Q: The target is an aminotransferase class I/classII large domain-containing protein from Atribacteria bacterium.

Target sequence: MVARLNEIEGISCLMPPGAFYAFPDVKEILEREIDYNWNKIKNSFDLSNYILKVAEVAVVPGIAFKAEGYLRISYATSMENIKEGLDRIEKLLK

Starting minibinder: QRIIAITGPGAPRPEAEDLLRRLRNARTLDEADAVVSEIVAIDSRAAGVDVDKEIMFMPYANVMEVAGDYRKARLLRELAAQQ

The two are predicted to dock like this:
């Protein structure tokens, strides 16, 4: 999972602090200032909403964890869901 | 295309899926609030920070709206506003 996250251009991820989640660093994605709905995506909350609305993948914005510039992704689901979710995020963010 | 939710609490898969199922099945403000409070407590302990409960309602509300469960989405947004 961490290796898969690090394969996505603009995302880097350290070893997760626990077995059930990761905090990918998305600051490079935020620096792109992606245009969505006549606004620029500049924070983790807007990025999480963008990923949900366009790729239909739900993640938690890092700001909920006092970690702006990050997302929180849970592994507490099937491996198939994790793989599909990450594949969609990669496609969206290319 | 199906919504892929990778928003579960930082707990083993059976416990996380049980919490998410309880949230989907909650019918009252009190029920939904209790479940999100449990999720926030688990995530706060796992991450070592005070997770923002108000913000935490919003990913779940947004998922419900995209899934067409507008009643649940409104219920969760109302709880967020009460924080």
């Amino acid at each position: 999972m961490v290796a898969r996250l690090n394969e996505i251009e603009g995302i880097s991820c350290l070893m997760p602090p626990g077995a059930f989640y990761a905090f990918p660093d998305v600051k490079e994605i935020l620096e792109r200032e992606i245009d969505y709905n006549w606004n620029k995506i500049k924070n983790s909350f807007d990025l999480s909403n963008y990923i949900l609305k366009v790729a239909e993948v739900a993640v938690v914005p890092g700001i909920a964890f006092k970690a702006e510039g990050y997302l929180r992704i849970s592994y507490a689901t099937s491996m198939e869901n994790i793989k599909e979710g990450l594949d969609r995020i990669e496609k969206l963010l290319k | 295309q199906r919504i892929i939710a990778i928003t579960g609490p930082g707990a083993p898969r059976p416990e996380a899926e049980d919490l998410l199922r309880r949230l989907r099945n909650a019918r009252t403000l009190d029920e939904a609030d209790a479940v999100v409070s449990e999720i926030v407590a688990i995530d706060s302990r796992a991450a070592g920070v005070d997770v923002d409960k108000e913000i935490m309602f919003m990913p779940y509300a947004n998922v419900m709206e995209v899934a067409g469960d507008y009643r649940k989405a409104r219920l969760l947004r109302e709880l967020a506003a009460q924080q």

A: Every structure and binding outcome here is predicted by computation, not measured.

Q: Does Ala47Leu make a stronger binder, a weaker one, or no change?

A: Much weaker, as predicted. In the binder's second helix, Ala47 rests against target Phe65. Leucine also reaches target Tyr21 and Phe23, but binder Ala46 loses its hold on Tyr21, which hydrogen-bonds to binder Gly10 and Asp43 instead. The extra bulk probably crowds this aromatic patch.

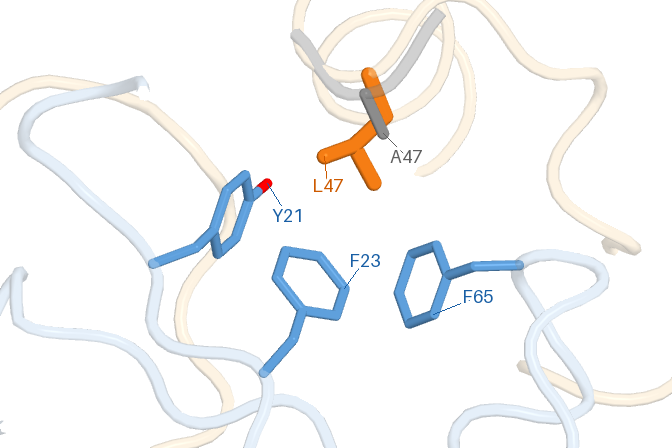
Ala47Leu beside target Tyr21, Phe23 and Phe65, with the old side chain gray, the new one orange and the target blue. Only one of the repeated predictions is pictured each time, with dashes for its possible hydrogen bonds; a bond that most other predictions lack is treated as absent in the text.

Q: Is Ala46Ile a help, a hindrance, or neither?

A: A predicted hindrance. Ala46, in the same helix, lies against target Tyr21 and hydrogen-bonds to it through its backbone. Isoleucine adds contact with target Phe20 but loses that bond, which may need a small side chain.

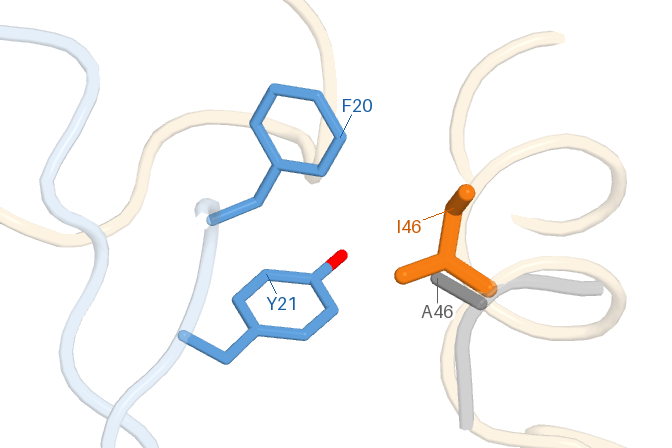
Ala46Ile with target Phe20 and Tyr21.

Q: Can the design with Arg13Tyr and Ala16Ser out-bind the running best?

A: No, it is predicted to fall short. In the first helix, Arg13 lies along target Ala76, Thr77 and Ser78, while the stiffer tyrosine misses Ser78. Position 16 grazes target Ala76 either way. Neither edit can be blamed alone.

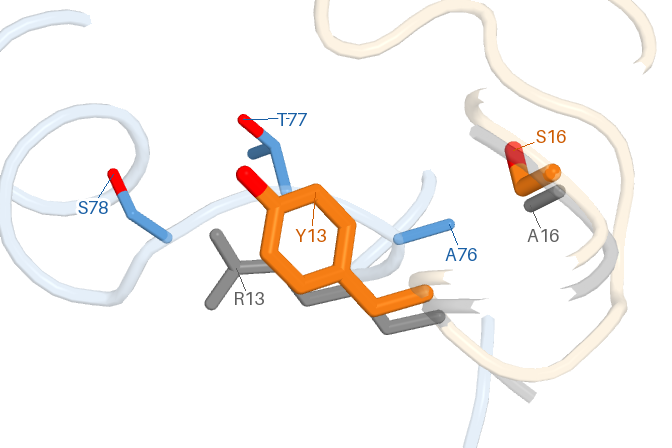
Arg13Tyr and Ala16Ser with target Ala76, Thr77 and Ser78.

Q: Do Ile4Leu and Asp43Glu damage the interface?

A: Yes, predicted binding suffers badly. In the opening loop, leucine keeps Ile4's backbone bonds to target Glu56 and Ala58 but loses contact with Asn81 and Gly85. In the second helix, glutamate preserves Asp43's salt bridge to target Arg72. Binder Thr7 loses its backbone bond to that arginine, and new contacts elsewhere apparently fail to compensate. Either edit could be responsible.

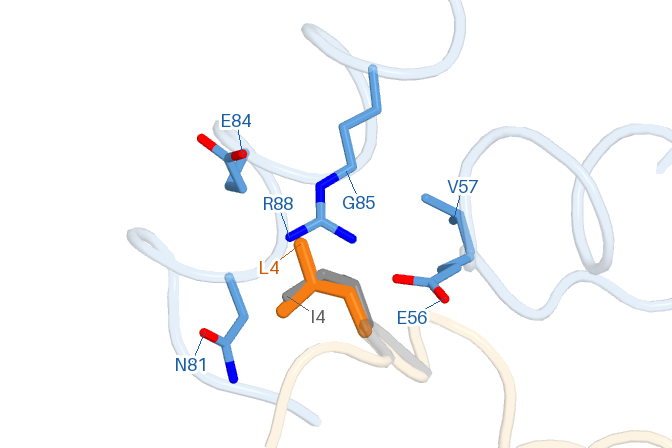
Ile4Leu near target Glu56, Asn81, Glu84, Gly85 and Arg88.

Q: Do Pro9Phe and Ala11Thr disrupt association with the target?

A: Yes, severely in the prediction. Both sit in the opening loop. Pro9 skims target Arg72, Ser74 and Ala76, phenylalanine only Arg72; position 11 still brushes target Phe20 and Ala76. Such light contacts explain little, so the loop's shape may matter.

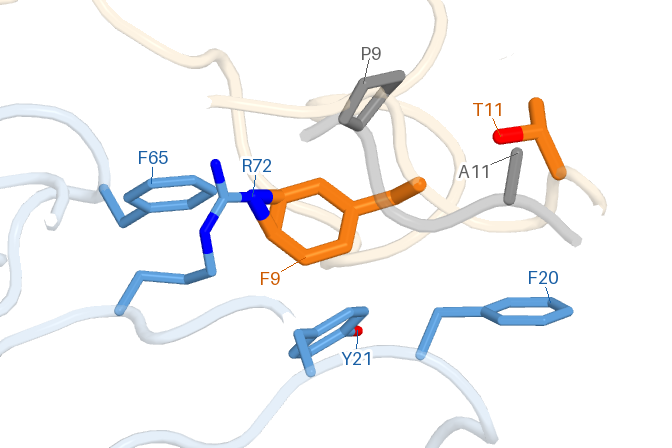
Pro9Phe and Ala11Thr with target Phe20, Tyr21, Phe65 and Arg72.

Q: Would you keep or drop Ala5Leu with Met58Leu?

A: Keep them; predicted binding improves, making this the running best. Loop position 5 still only grazes target Ala58 and Thr77, and position 58, in the third helix, still meets target Phe45. The contacts don't reveal which edit helps, or why.

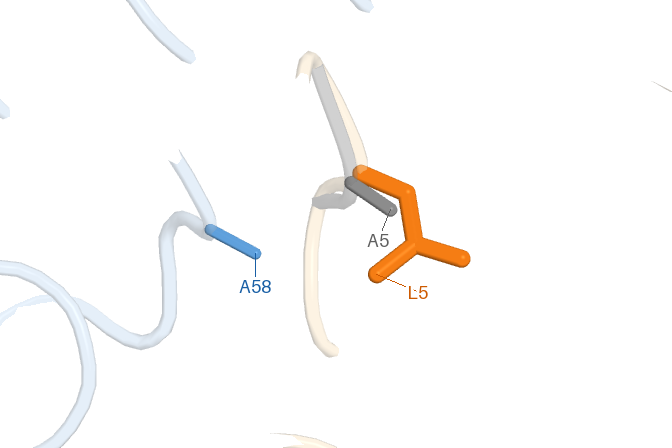
Ala5Leu near target Ala58.

Q: Stronger, weaker or unchanged with Arg2Glu and Ala11Gly?

A: The prediction is far weaker. Glutamate keeps loop position 2's backbone bond to target Arg88 and removes a like-charge pairing with it, which ought to help. Glycine retains alanine's faint contacts. Added loop flexibility might be the cost, but the edits aren't separated.

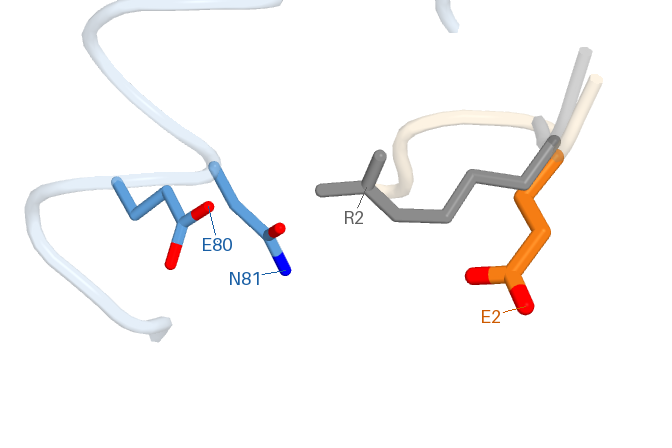
Arg2Glu near target Glu80 and Asn81.

Q: What is your verdict on Glu17Phe?

A: It hinders predicted binding. Glu17, in the first helix, just reaches target Ala76 and Thr77. Phenylalanine settles against Thr77, but binder Arg13 loses Ala76, so the ring may unsettle its neighbour.

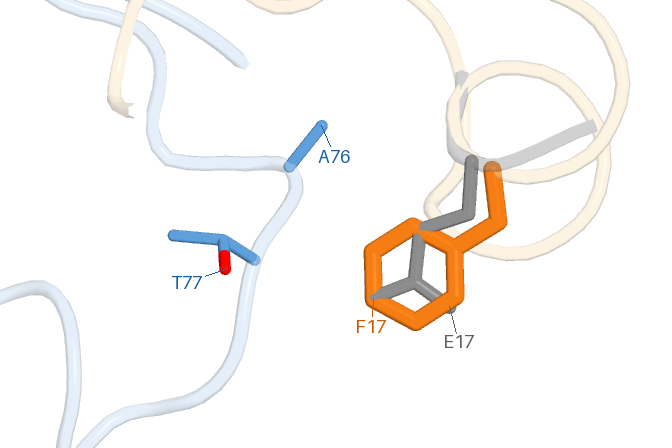
Glu17Phe with target Ala76 and Thr77.

Q: Can Ala47Ser beat the running best?

A: No, they roughly tie in the prediction, so alanine stays. Serine makes the same contact with target Phe65. Given the leucine result, size seems more important than polarity at this helix position.

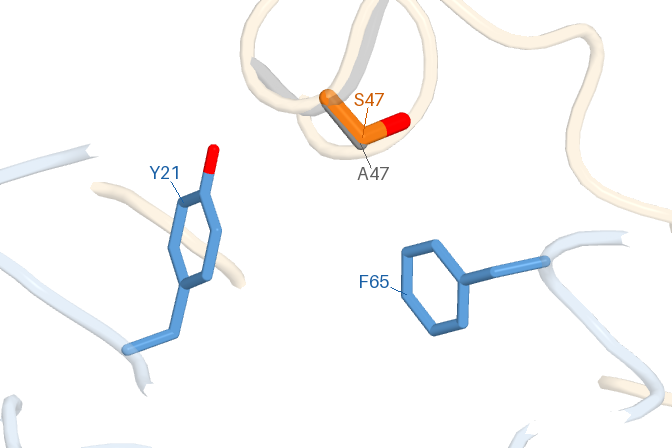
Ala47Ser with target Tyr21 and Phe65.

Q: Does Pro9Lys harm the interface?

A: Yes, modelled binding drops sharply. Lysine grazes only target Arg72. Along the same loop, binder Ile3 leaves target Glu56, and binder Ile6 loses target Val59 and its backbone bond to Ala58, despite gains in the helices. Since the phenylalanine design also suffers, proline's rigidity may hold this loop in place.

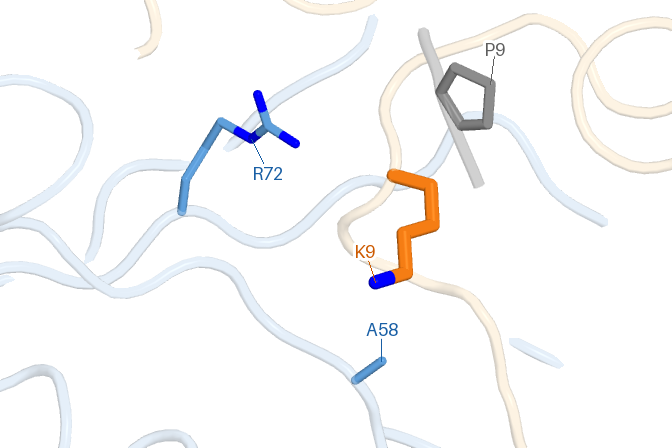
Pro9Lys near target Ala58 and Arg72, with the old binder laid onto the new pose.

Q: Is association disrupted by Leu5Ala?

A: Yes, it is predicted to weaken. This reversal leaves Leu58 in place, showing that Leu5 itself contributes. Both side chains merely brush target Ala58 and Thr77, so the contacts give no reason.

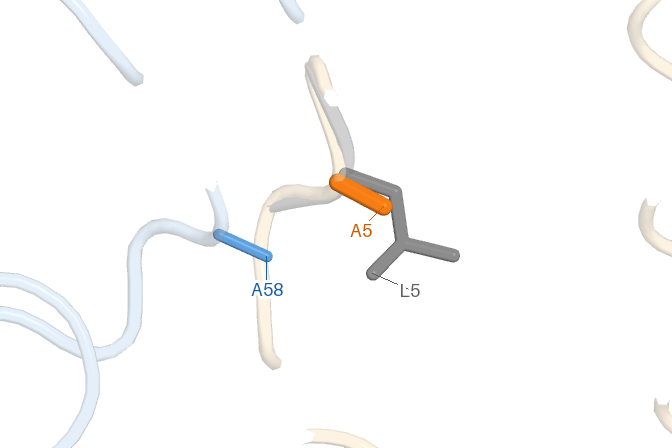
Leu5Ala near target Ala58.

Q: Keep or drop Ala46Leu?

A: Drop it; computed binding suffers. Leucine still touches target Tyr21 but, like isoleucine, loses the backbone bond. Binder Thr7 and Asp50 also lose backbone bonds, to target Ala58 and Lys66 respectively, suggesting that bulk here shifts the wider interface.

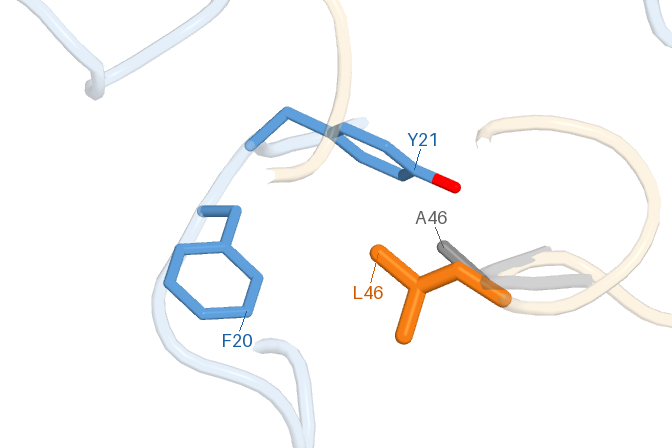
Ala46Leu with target Phe20 and Tyr21.

Q: Where does Ala11Tyr fall: stronger, weaker or unchanged?

A: Much weaker, by prediction. Alanine grazes target Phe20 and Ala76, tyrosine only Phe20, which hardly explains so large a loss. With the threonine and glycine designs, this hints that the loop prefers alanine, though only tyrosine appears alone.

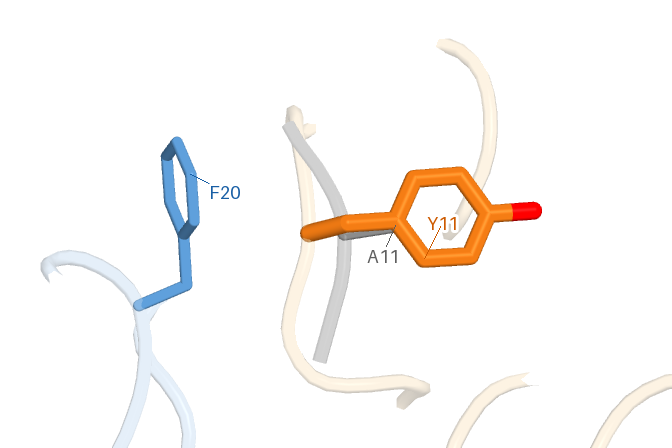
Ala11Tyr with target Phe20.

Q: Does Thr7Ser help, hinder, or do neither?

A: It helps predicted binding and becomes the running best. Serine keeps this loop residue's backbone bonds to target Ala58 and Arg72 but gives up Val60, while binder Met56 gains target Ala64. Losing a methyl group may ease a tight fit.

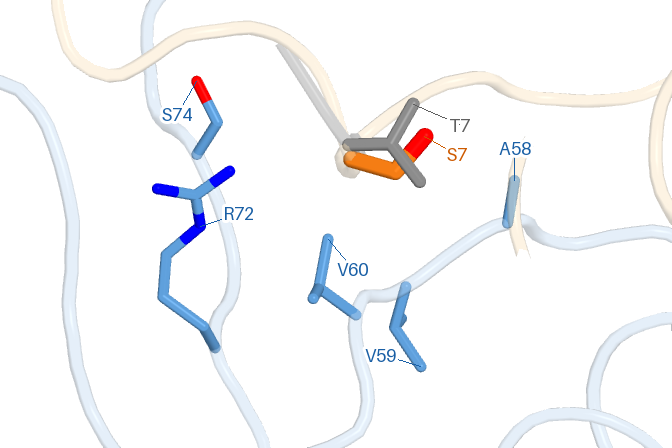
Thr7Ser with target Ala58, Val59, Val60, Arg72 and Ser74.

Q: Can Pro59Asn outdo the running best?

A: Yes, it is predicted to, and it takes over. In the third helix, asparagine keeps proline's contact with target Pro61 and hydrogen-bonds to the backbone of target Val59, which proline's side chain cannot do. Binder Ile55 gains target Phe45, although binder Asp50 loses its bond to target Lys66. The new hydrogen bond plausibly drives the gain.

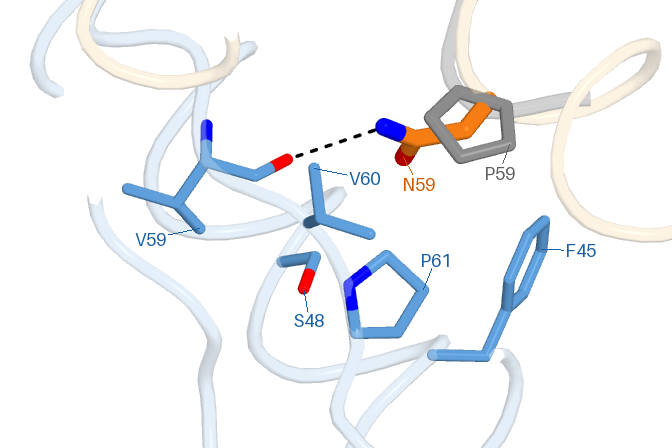
Pro59Asn with target Phe45, Ser48, Val59, Val60 and Pro61.

Q: Does Asp52Phe damage the interface?

A: Yes, heavily in the prediction. Asp52, in the loop before the third helix, nestles against target Ala64 and shares a backbone bond with it. Phenylalanine keeps the bond but leans on target Lys66 instead. A short, acidic side chain may better suit a spot near that lysine.

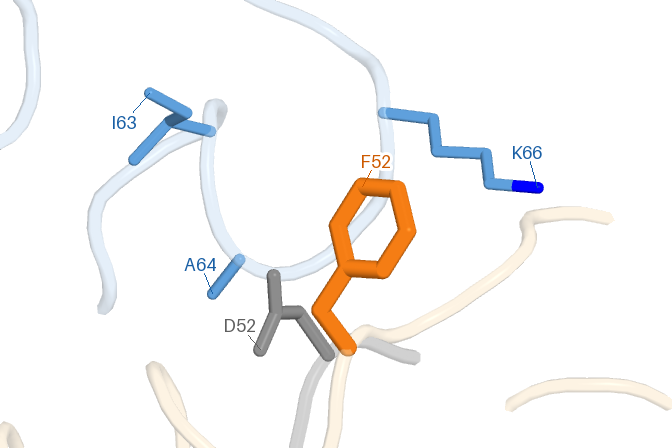
Asp52Phe with target Ile63, Ala64 and Lys66.

Q: Do Ala46Tyr and Ile55Ser disrupt association?

A: Yes, modelled association weakens. Tyrosine reaches target Phe20 and hydrogen-bonds to target Ala19's backbone, but loses the Tyr21 bond. In the third helix, Ile55 covers target Phe45, Ile63 and Ala64; small, polar serine retains only Ala64. Binder Met56 also loses target Val60. Both edits could contribute.

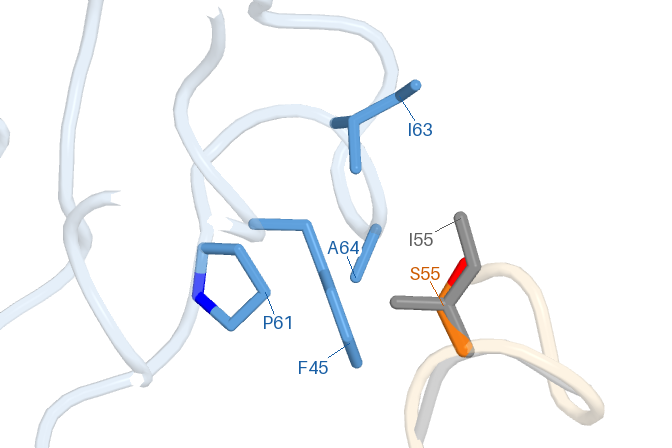
Ile55Ser with target Phe45, Pro61, Ile63 and Ala64.

Q: Would you keep Asp50Asn?

A: Either way; predicted binding hardly shifts, so aspartate stays. Both versions of this loop residue only skim target Ala64 and Lys66, and the charge seems dispensable.

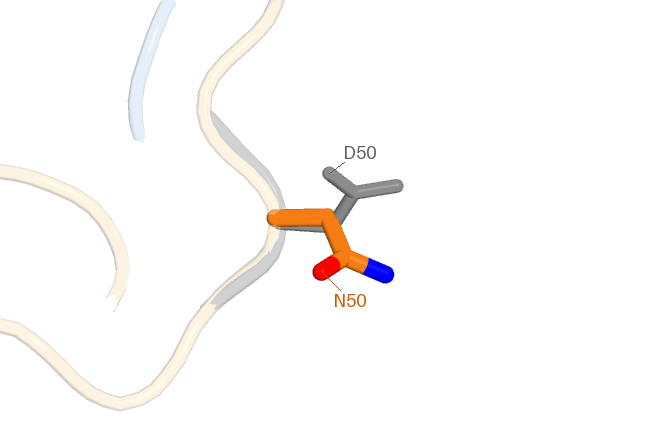
Asp50Asn, with no target residue close enough to be drawn.

Q: Which design is best overall?

A: The one carrying Ala5Leu, Thr7Ser, Met58Leu and Pro59Asn. It is predicted to bind far better than the start, with a confidently modelled interface.

Final sequence: QRIILISGPGAPRPEAEDLLRRLRNARTLDEADAVVSEIVAIDSRAAGVDVDKEIMFLNYANVMEVAGDYRKARLLRELAAQQ

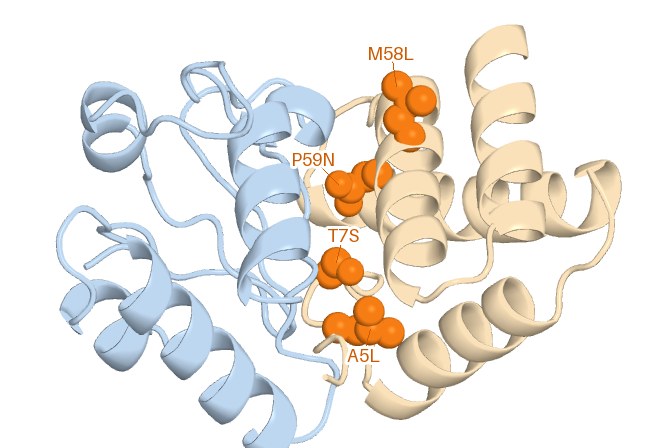
The final complex, with the target pale blue, the binder pale orange and the changed side chains as orange spheres.

Q: What does this target want from a binder?

A: The predictions favor an opening loop whose backbone, at Ile4, Ile6, Ser7 and Gly8, bonds along target Glu56, Ala58, Arg72 and Ser74. That loop does best with leucine at 5, serine at 7, proline at 9 and alanine at 11, followed by Arg13 lying along target Ala76 to Ser78.

In the second helix, they favor small residues at 46 and 47 against target Tyr21 and Phe65, with Asp43 pairing with target Arg72. Further on, the binder's Asp52 holds target Ala64, its hydrophobic Ile55 and Leu58 cover target Phe45, its Asn59 bonds to target Val59's backbone, and its Val63 and Val66 meet target Leu52.

They disfavor bulk at binder positions 46 and 47, aromatic rings at 11, 17 and 52, and replacing Pro9, even where a larger side chain adds contacts.